Design review of a nanobody against a deazaflavin-dependent oxidoreductase

The target is a nitroreductase family deazaflavin-dependent oxidoreductase from Intrasporangiaceae. Its site combines a strand with accessible backbone, tryptophan side chains from that strand and nearby helices, and a loop carrying threonine and arginine.

Target sequence: MDVTDLRPTGSCELTTTGRRSGAGRRIEIWYVVVDGEVVVTGTPGRRDWLANLRADPRARLHLTGPERDVDVVATEVTDPAARRALVREIWRVQPWYSRQGHSLDSWVARAPIVTLRRAESRAA

Starting nanobody sequence: EVQLVESGGGLVQPGRSLTLSCAASGFDIDFTIVGWYRQAPGKQRELVAAILRGGTRYADSVKGRFTISRDNAKNSIYLQMNSLRPEDTALYYCAAGPESEYFPYWGQGTQVTVSS

This is the structural model for those sequences.
């Protein structure tokens, strides 16, 4: 996904497929750009959007300025060393996350962390 | 320390208006998602109104009657409630954060009671 016209962090909307219903679930969430990739994350804890992406990693990213929708595939970051490196970058790019009373170890263990890449067009 | 403090609730007659206020401290609300939720006795907490990047969202039951707003200079969120009905009776909470599905902080709530 071309991120050169994105701010380093901002607000977007993400539509996931509900794991029980199969219906679209549209939420607003911040994004962070790290090493040319769009990352969505949150403070340590469970998230419905992560559960949905684990069941079906296909999603739609809704951007503004200019308005565009991008079909994406989500990849959860699971390796502890990769998570630690990424959390440090997430905190640097969006310091609000570092000020929420959770340690780096807690984020590494329990934060939802997903990268979003543009889906390739193909027949299912 | 993040804190959200609601005020402006009270007992009012049907058809009257109230303005709820929510003062935030410990963070700037400028770039957060903000919302008002309510919980009536015996019911689940429900979204009333939210300010999202794509615009405002309202519960169907309050559309045309309630207005959410934000004053970034005062770091505050407001809910103007017009044409109040008995079914609007609830504890009203404000919330703010980076996700519309999950808010790490909530206020204690302010009670709105609508009865004749």
């Amino acid at each position: 996904m071309d991120v050169t016209d994105l701010r380093p962090t901002g607000s977007c909307e993400l539509t996931t497929t509900g794991r029980r219903s199969g219906a679209g679930r549209r939420i607003e969430i911040w994004y962070v750009v790290v090493d040319g990739e769009v990352v969505v994350t949150g403070t340590p804890g469970r998230r419905d959007w992560l559960a949905n992406l684990r069941a079906d990693p296909r999603a739609r990213l809704h951007l503004t300025g200019p308005e565009r929708d991008v079909d994406v595939v989500a990849t959860e970051v699971t390796d502890p060393a990769a998570r630690r490196a990424l959390v440090r970058e997430i905190w640097r790019v969006q310091p609000w996350y570092s000020r929420q009373g959770h340690s780096l170890d807690s984020w590494v263990a329990r934060a939802p962390i997903v990268t979003l890449r543009r889906a390739e067009s193909r027949a299912a | 320390e993040v804190q959200l403090v609601e005020s402006g609730g009270g007992l009012v007659q049907p058809g009257r208006s109230l303005t709820l206020s929510c003062a935030a401290s410990g963070f700037d609300i400028d770039f957060t998602i903000v919302g008002w939720y309510r919980q009536a006795p015996g019911k689940q907490r429900e979204l009333v109104a939210a300010i999202l990047r794509g615009g405002t969202r309202y519960a169907d039951s309050v559309k045309g009657r309630f207005t959410i707003s934000r004053d970034n200079a005062k770091n505050s969120i407001y809910l103007q409630m017009n044409s109040l009905r008995p079914e609007d009776t609830a504890l009203y909470y404000c919330a703010a954060g980076p996700e519309s599905e999950y808010f790490p902080y909530w206020g204690q709530g302010t009670q709105v009671t609508v009865s004749s």

All structures and binding effects described here are computed, and none is measured. The binder is a 116-residue VHH, and numbering runs sequentially along each chain, without an antibody scheme. Each candidate is made from the best design so far, called the parent, and compared with it. Changes carry forward only when a candidate becomes the new parent.

1. Taken on its own, I33R is predicted to disfavor binding. In the parent, Ile33 of CDR1 rests against target Glu28. Arginine might seem a natural partner for that acid, but the candidate cannot be placed reliably on the target, so there is no evidence of a salt bridge and no contact to explain the loss.

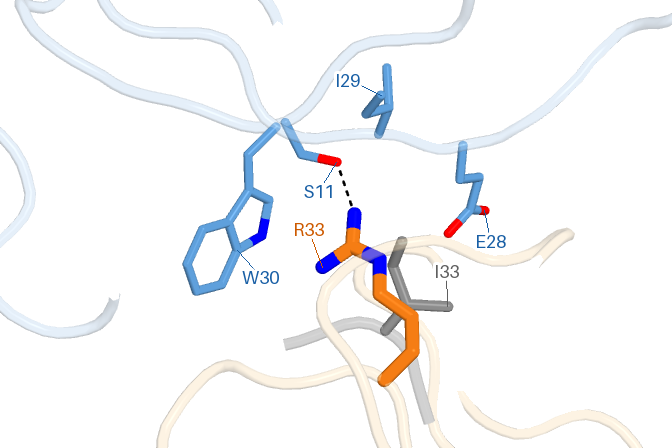
I33R beside target Glu28, Ile29 and Trp30, with the old side chain gray, the new one orange and target residues blue, as in all close-ups. Each close-up shows one of several predicted models, with close polar atoms joined by dashes; the text goes by what most predictions agree on, which may be fewer bonds.

2. S100N is a predicted regression from the parent. Ser100 in CDR3 lies against target Glu28, pairing backbone to backbone while its hydroxyl also hydrogen bonds to the Glu28 main chain. The asparagine version has no dependable modelled position. Its longer amide may be unable to reproduce this close fit.

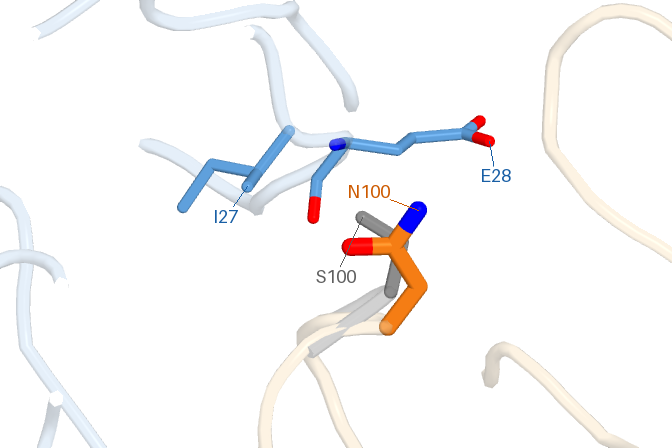
S100N with target Ile27 and Glu28.

3. Carrying I33V, the modelled complex appears about as stable as the parent, which is retained. Valine is a carbon shorter but still meets target Glu28, suggesting that the extra carbon adds little. Elsewhere, binder Glu101 gains a hydrogen bond to the backbone of target Asp48, and binder Arg53 loses touch with target Cys12.

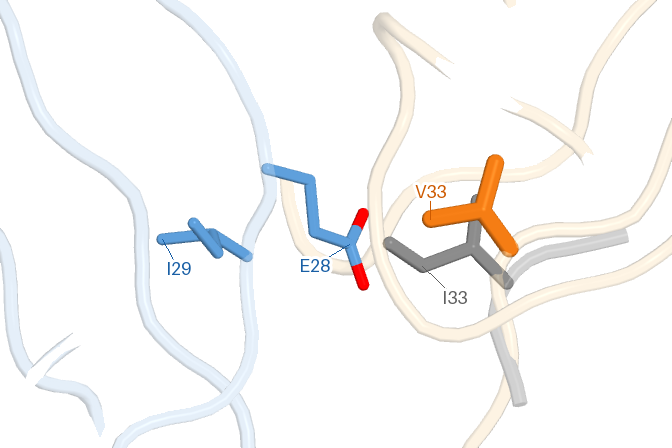
I33V with target Glu28 and Ile29.

4. Should P98I be adopted, the target is expected to be held about equally tightly, so the parent stays. Pro98 in CDR3 sits against target Trp30, Trp96 and Tyr97 and shares a backbone hydrogen bond with Trp30. Isoleucine loses that bond but keeps the aromatic contacts, which seems sufficient in this parent.

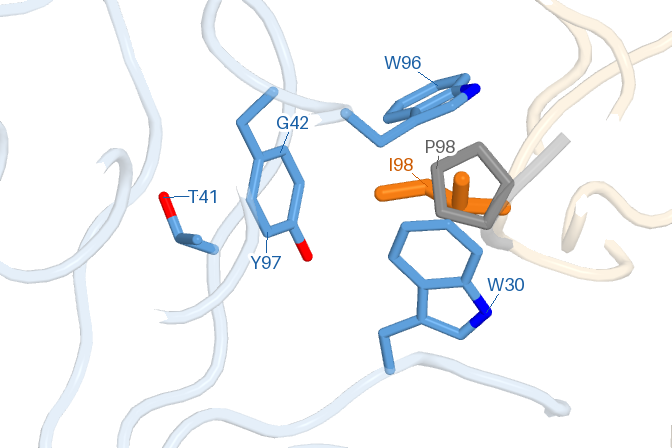
P98I among target Trp30, Trp96 and Tyr97.

5. No appreciable effect on affinity is expected from I33Y. Tyrosine preserves the contact with target Glu28 and also reaches target Ile29. The position evidently has room for a ring, but the added contact brings no clear benefit, and Ile33 is kept.

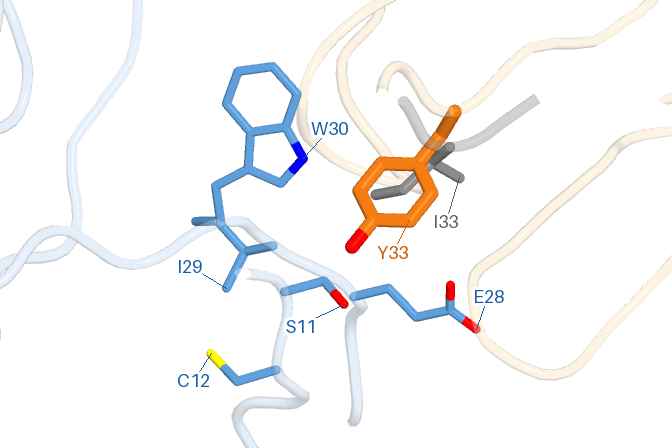
I33Y near target Ser11, Glu28, Ile29 and Trp30.

6. Taken together, P98Y+Y102R is predicted to disfavor binding. The parent sets Pro98 against the target's aromatic patch and Tyr102, also in CDR3, against target Arg47. The candidate's placement is uncertain. Crowding at position 98 and repulsion between arginines are both plausible, and this pair cannot separate them.

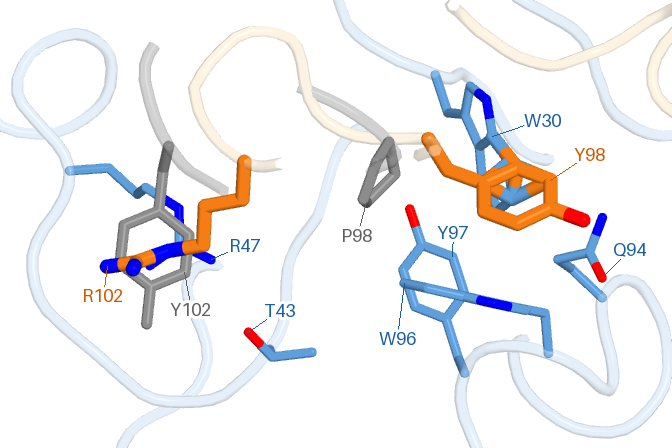
P98Y+Y102R with target Trp30, Arg47, Trp96 and Tyr97.

7. I33R+P98V is a computed step back from the parent. It replaces the binder residues that meet target Glu28 and the aromatic patch, and no trustworthy complex emerges. Since I33R is unfavorable alone, the arginine could account for the result, leaving valine's effect unknown.

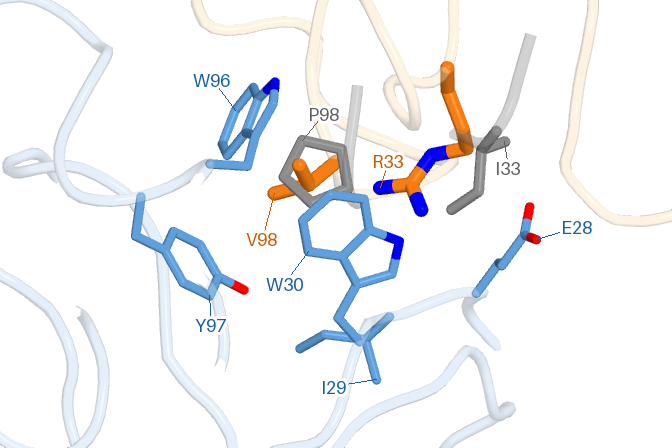
I33R+P98V with target Glu28, Trp30 and Trp96.

8. Carrying E101D, the modelled complex appears more stable, and this candidate becomes the parent. Glu101 in CDR3 forms a salt bridge with target Arg25, hydrogen bonds to the backbone of target Trp49 and touches target Ile27, but it also lies near the like charge of target Asp48. The shorter aspartate keeps only the Ile27 contact, and binder Arg53 leaves target Cys12. Relief of the repulsion may outweigh the polar bonds given up.

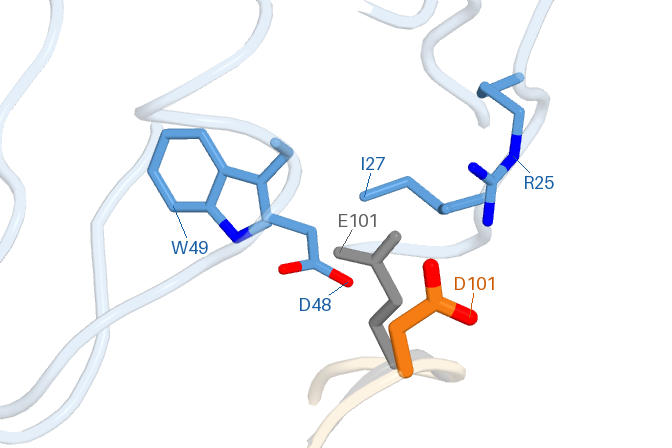
E101D with target Arg25, Ile27, Asp48 and Trp49.

9. Should E99M+D101T be adopted, the target is expected to be held far more weakly. Glu99 in CDR3 lies against target Ile29 and Arg47, forming a salt bridge to that arginine and a hydrogen bond to target Trp49, while binder Asp101 touches target Ile27. With both acids replaced, the binder has no reliable placement. Methionine's inability to form the salt bridge is a likely cause, though threonine may contribute.

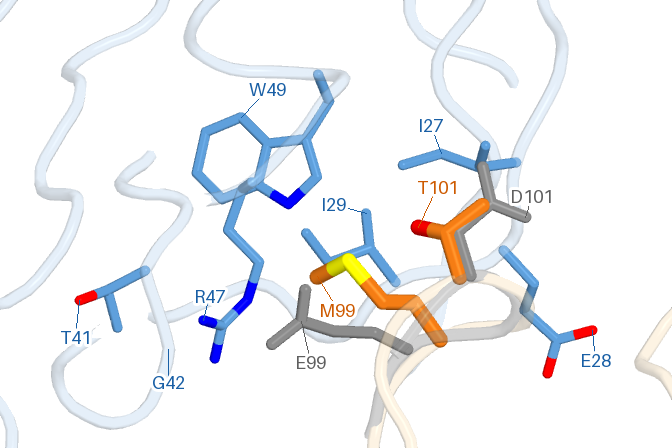
E99M+D101T laid onto the parent's pose, with target Ile27, Ile29, Arg47 and Trp49.

10. The predicted effect of F31L+E99V on affinity is strongly detrimental. Phe31 in CDR1 bonds to target Trp30 through its backbone, which leucine could in principle also do. Valine, however, cannot replace the polar bonds from Glu99 to target Arg47 and Trp49. The new contacts are uncertain, and although suspicion again falls on losing Glu99, neither pair isolates it.

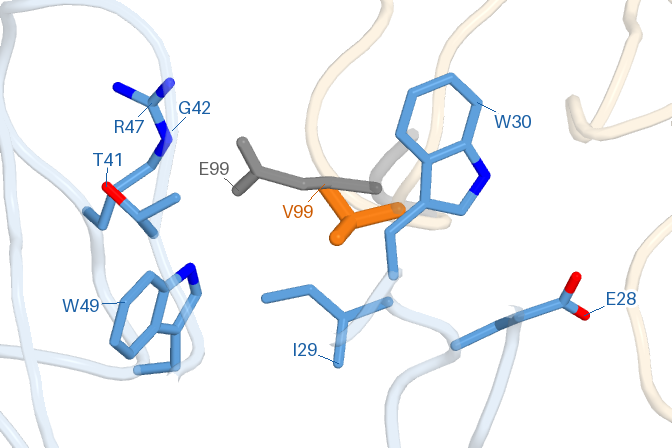
E99V laid onto the parent's pose, with target Ile29, Arg47 and Trp49.

11. Taken on its own, P104D is predicted to favor binding strongly, and it enters the parent. Pro104 in CDR3 only grazes target Thr43 and Trp96, whereas aspartate hydrogen bonds to Thr43 and settles against Trp96. Supplying an acceptor for the threonine plausibly explains the gain. It comes despite losses elsewhere: binder Phe27 leaves target Trp96, binder Pro98 loses its backbone bond with target Trp30, and binder Tyr105 loses its bond to the backbone of target Gln100.

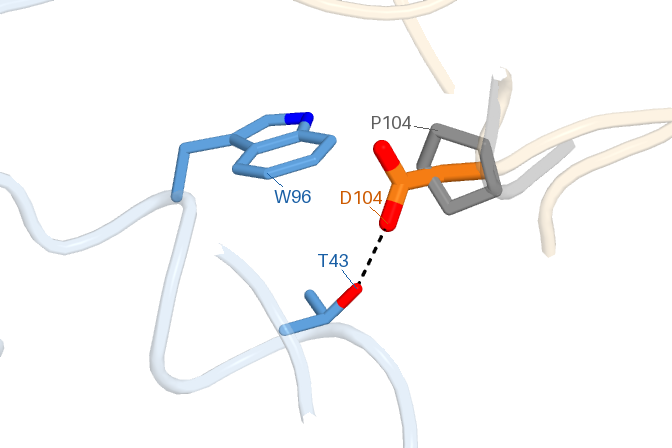
P104D with target Thr43 and Trp96.

12. Y102S is a large predicted regression from the parent. Tyr102 lies against target Arg47, while serine makes no lasting contact with the target. A broad ring can cover an arginine side chain in a way that serine cannot, which probably explains the loss. The backbone bond between binder Pro98 and target Trp30 returns without rescuing the candidate.

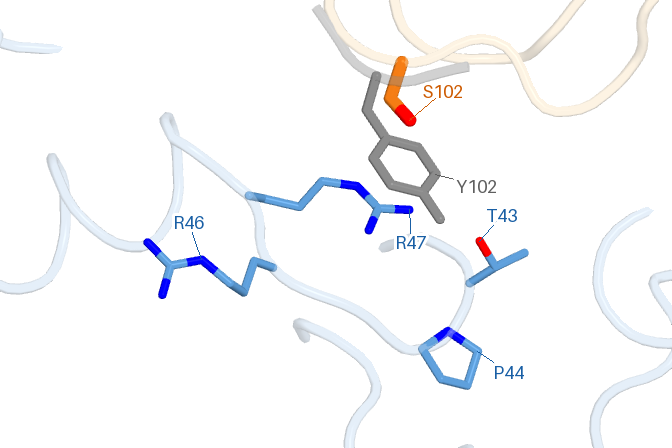
Y102S with target Thr43, Pro44, Arg46 and Arg47.

13. Carrying G54R+Y102I, the modelled complex appears far less stable than the parent. Gly54 in CDR2 bonds through its backbone to target Glu28. Arginine gives this up, touches target Glu13 and brings its charge close to target Arg26. Ile102 still meets target Arg47, binder Arg53 gains contact with target Thr64, and binder Pro98 regains its bond with target Trp30. The repulsion, the lost Glu28 bond or the missing ring could each be responsible.

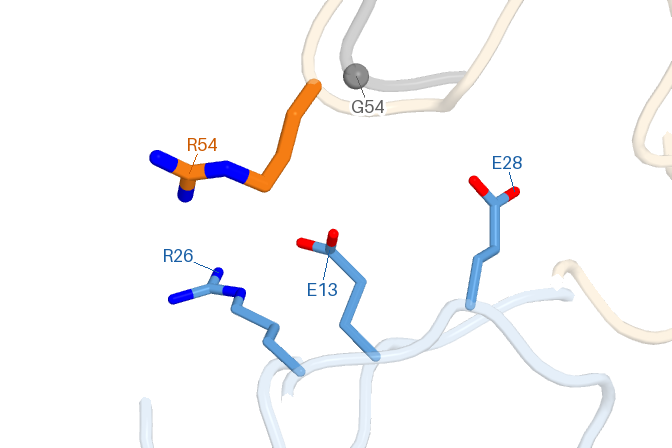
G54R with target Glu13, Arg26 and Glu28.

14. Should I33N+S100F be adopted, the target is expected to be held much more weakly. Both original residues touch target Glu28, and no credible arrangement is found for their replacements. Phenylalanine adds bulk and removes the hydroxyl that bonds to the target backbone. Together with S100N, this suggests a tight space at position 100, although the polar Asn33 may share the blame.

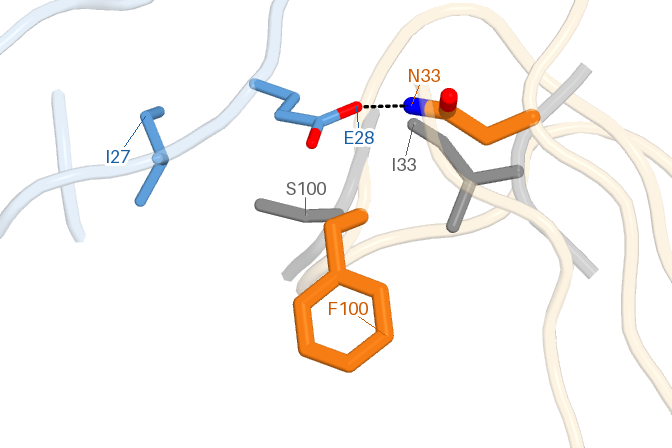
I33N+S100F with target Ile27 and Glu28.

15. The computed effect of P98M on affinity is detrimental. Proline and methionine both contact target Trp30 and Trp96, so the contacts do not explain the difference. One possibility is that a long, flexible side chain suits this spot less well than proline or the branched isoleucine tolerated earlier.

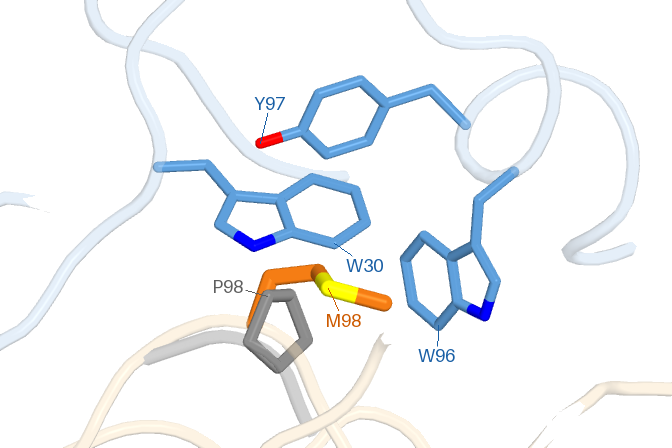
P98M with target Trp30, Trp96 and Tyr97.

16. Taken as a pair, T32M+R53S is predicted to favor binding, and both changes carry forward. Thr32 in CDR1 has no persistent contact in this parent, whereas methionine reaches target Trp30 and Trp96, whose rings suit its pliable, nonpolar chain. In CDR2, Ser53 gives up the arginine's packing against target Ser11 and Glu28, keeps the backbone bond to Glu28 and adds a side-chain hydrogen bond to it. Binder Gly54 loses its own bond to that glutamate. Either change, or both, could supply the gain.

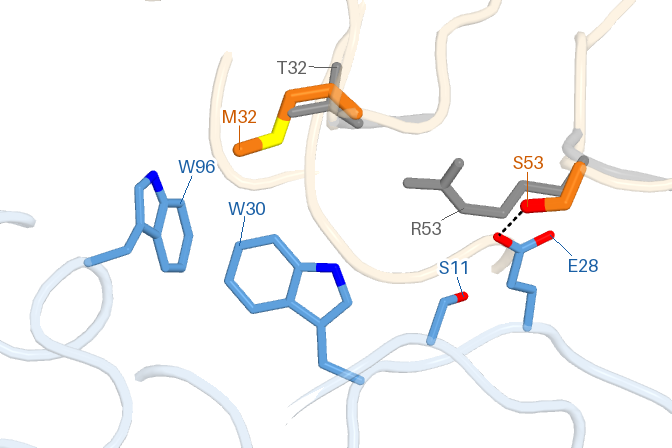
T32M+R53S with target Ser11, Glu28, Trp30 and Trp96.

17. P98V+D104L is a predicted regression from the parent. Valine keeps proline's contacts with target Trp30 and Trp96. Leucine touches target Trp96 and Gln100 but cannot make aspartate's hydrogen bond to target Thr43. Binder Met32 also leaves Trp30, and binder Tyr105 loses its bond to Trp96 and its packing against Gln100. The result fits a role for the Thr43 bond, without clearing valine.

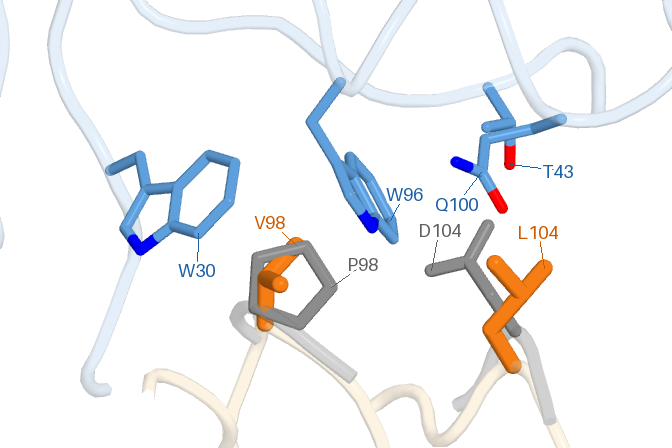
P98V+D104L with target Trp30, Thr43, Trp96 and Gln100.

18. Carrying P98Y, the modelled complex appears far less stable than the parent. Tyrosine contacts target Trp30 and Trp96 as proline does, but binder Met32 loses both. The ring probably competes with methionine for the same surface, and removing proline may also loosen CDR3.

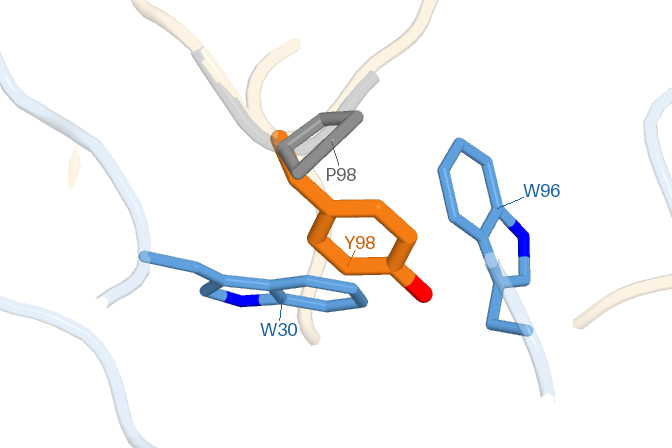
P98Y with target Trp30 and Trp96.

The best design overall is candidate 16, which carries T32M+R53S+E101D+P104D relative to the start. It is predicted to bind far better than the starting nanobody, and its interface is modelled with confidence.

Final sequence: EVQLVESGGGLVQPGRSLTLSCAASGFDIDFMIVGWYRQAPGKQRELVAAILSGGTRYADSVKGRFTISRDNAKNSIYLQMNSLRPEDTALYYCAAGPESDYFDYWGQGTQVTVSS

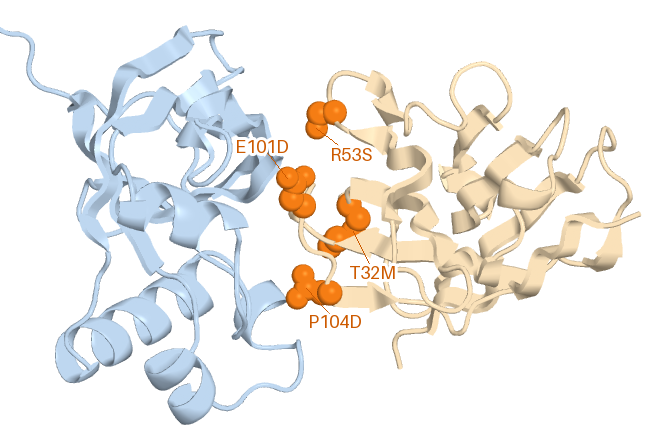
The whole final complex, with the target pale blue, the binder pale orange and the side chains that differ from the start as orange spheres.

The predictions favor a binder whose CDR3 carries most of the interface. Along the target strand, they favor a small Ser100 bonded to the backbone of Glu28, with aspartate preferred to glutamate at binder position 101. At the target loop, they favor the acidic Glu99 and aromatic Tyr102 against Arg47, and a hydrogen-bond acceptor, Asp104, facing Thr43. Target Trp30 and Trp96 are best covered by the compact Pro98 and nonpolar Met32, while binder Tyr105, never varied, bonds to target Trp96 and Gln100. Binder Ser53 offers target Glu28 a hydroxyl, and position 33 accepts isoleucine, valine or tyrosine. Support for Glu99, Met32 and Ser53 comes only from paired changes.

The predictions disfavor arginine at binder position 33, methionine or tyrosine at 98, larger side chains at 100 and serine at 102. Paired changes also argue, less directly, against removing the acids at 99 and 104 or placing arginine near target Arg26 or Arg47.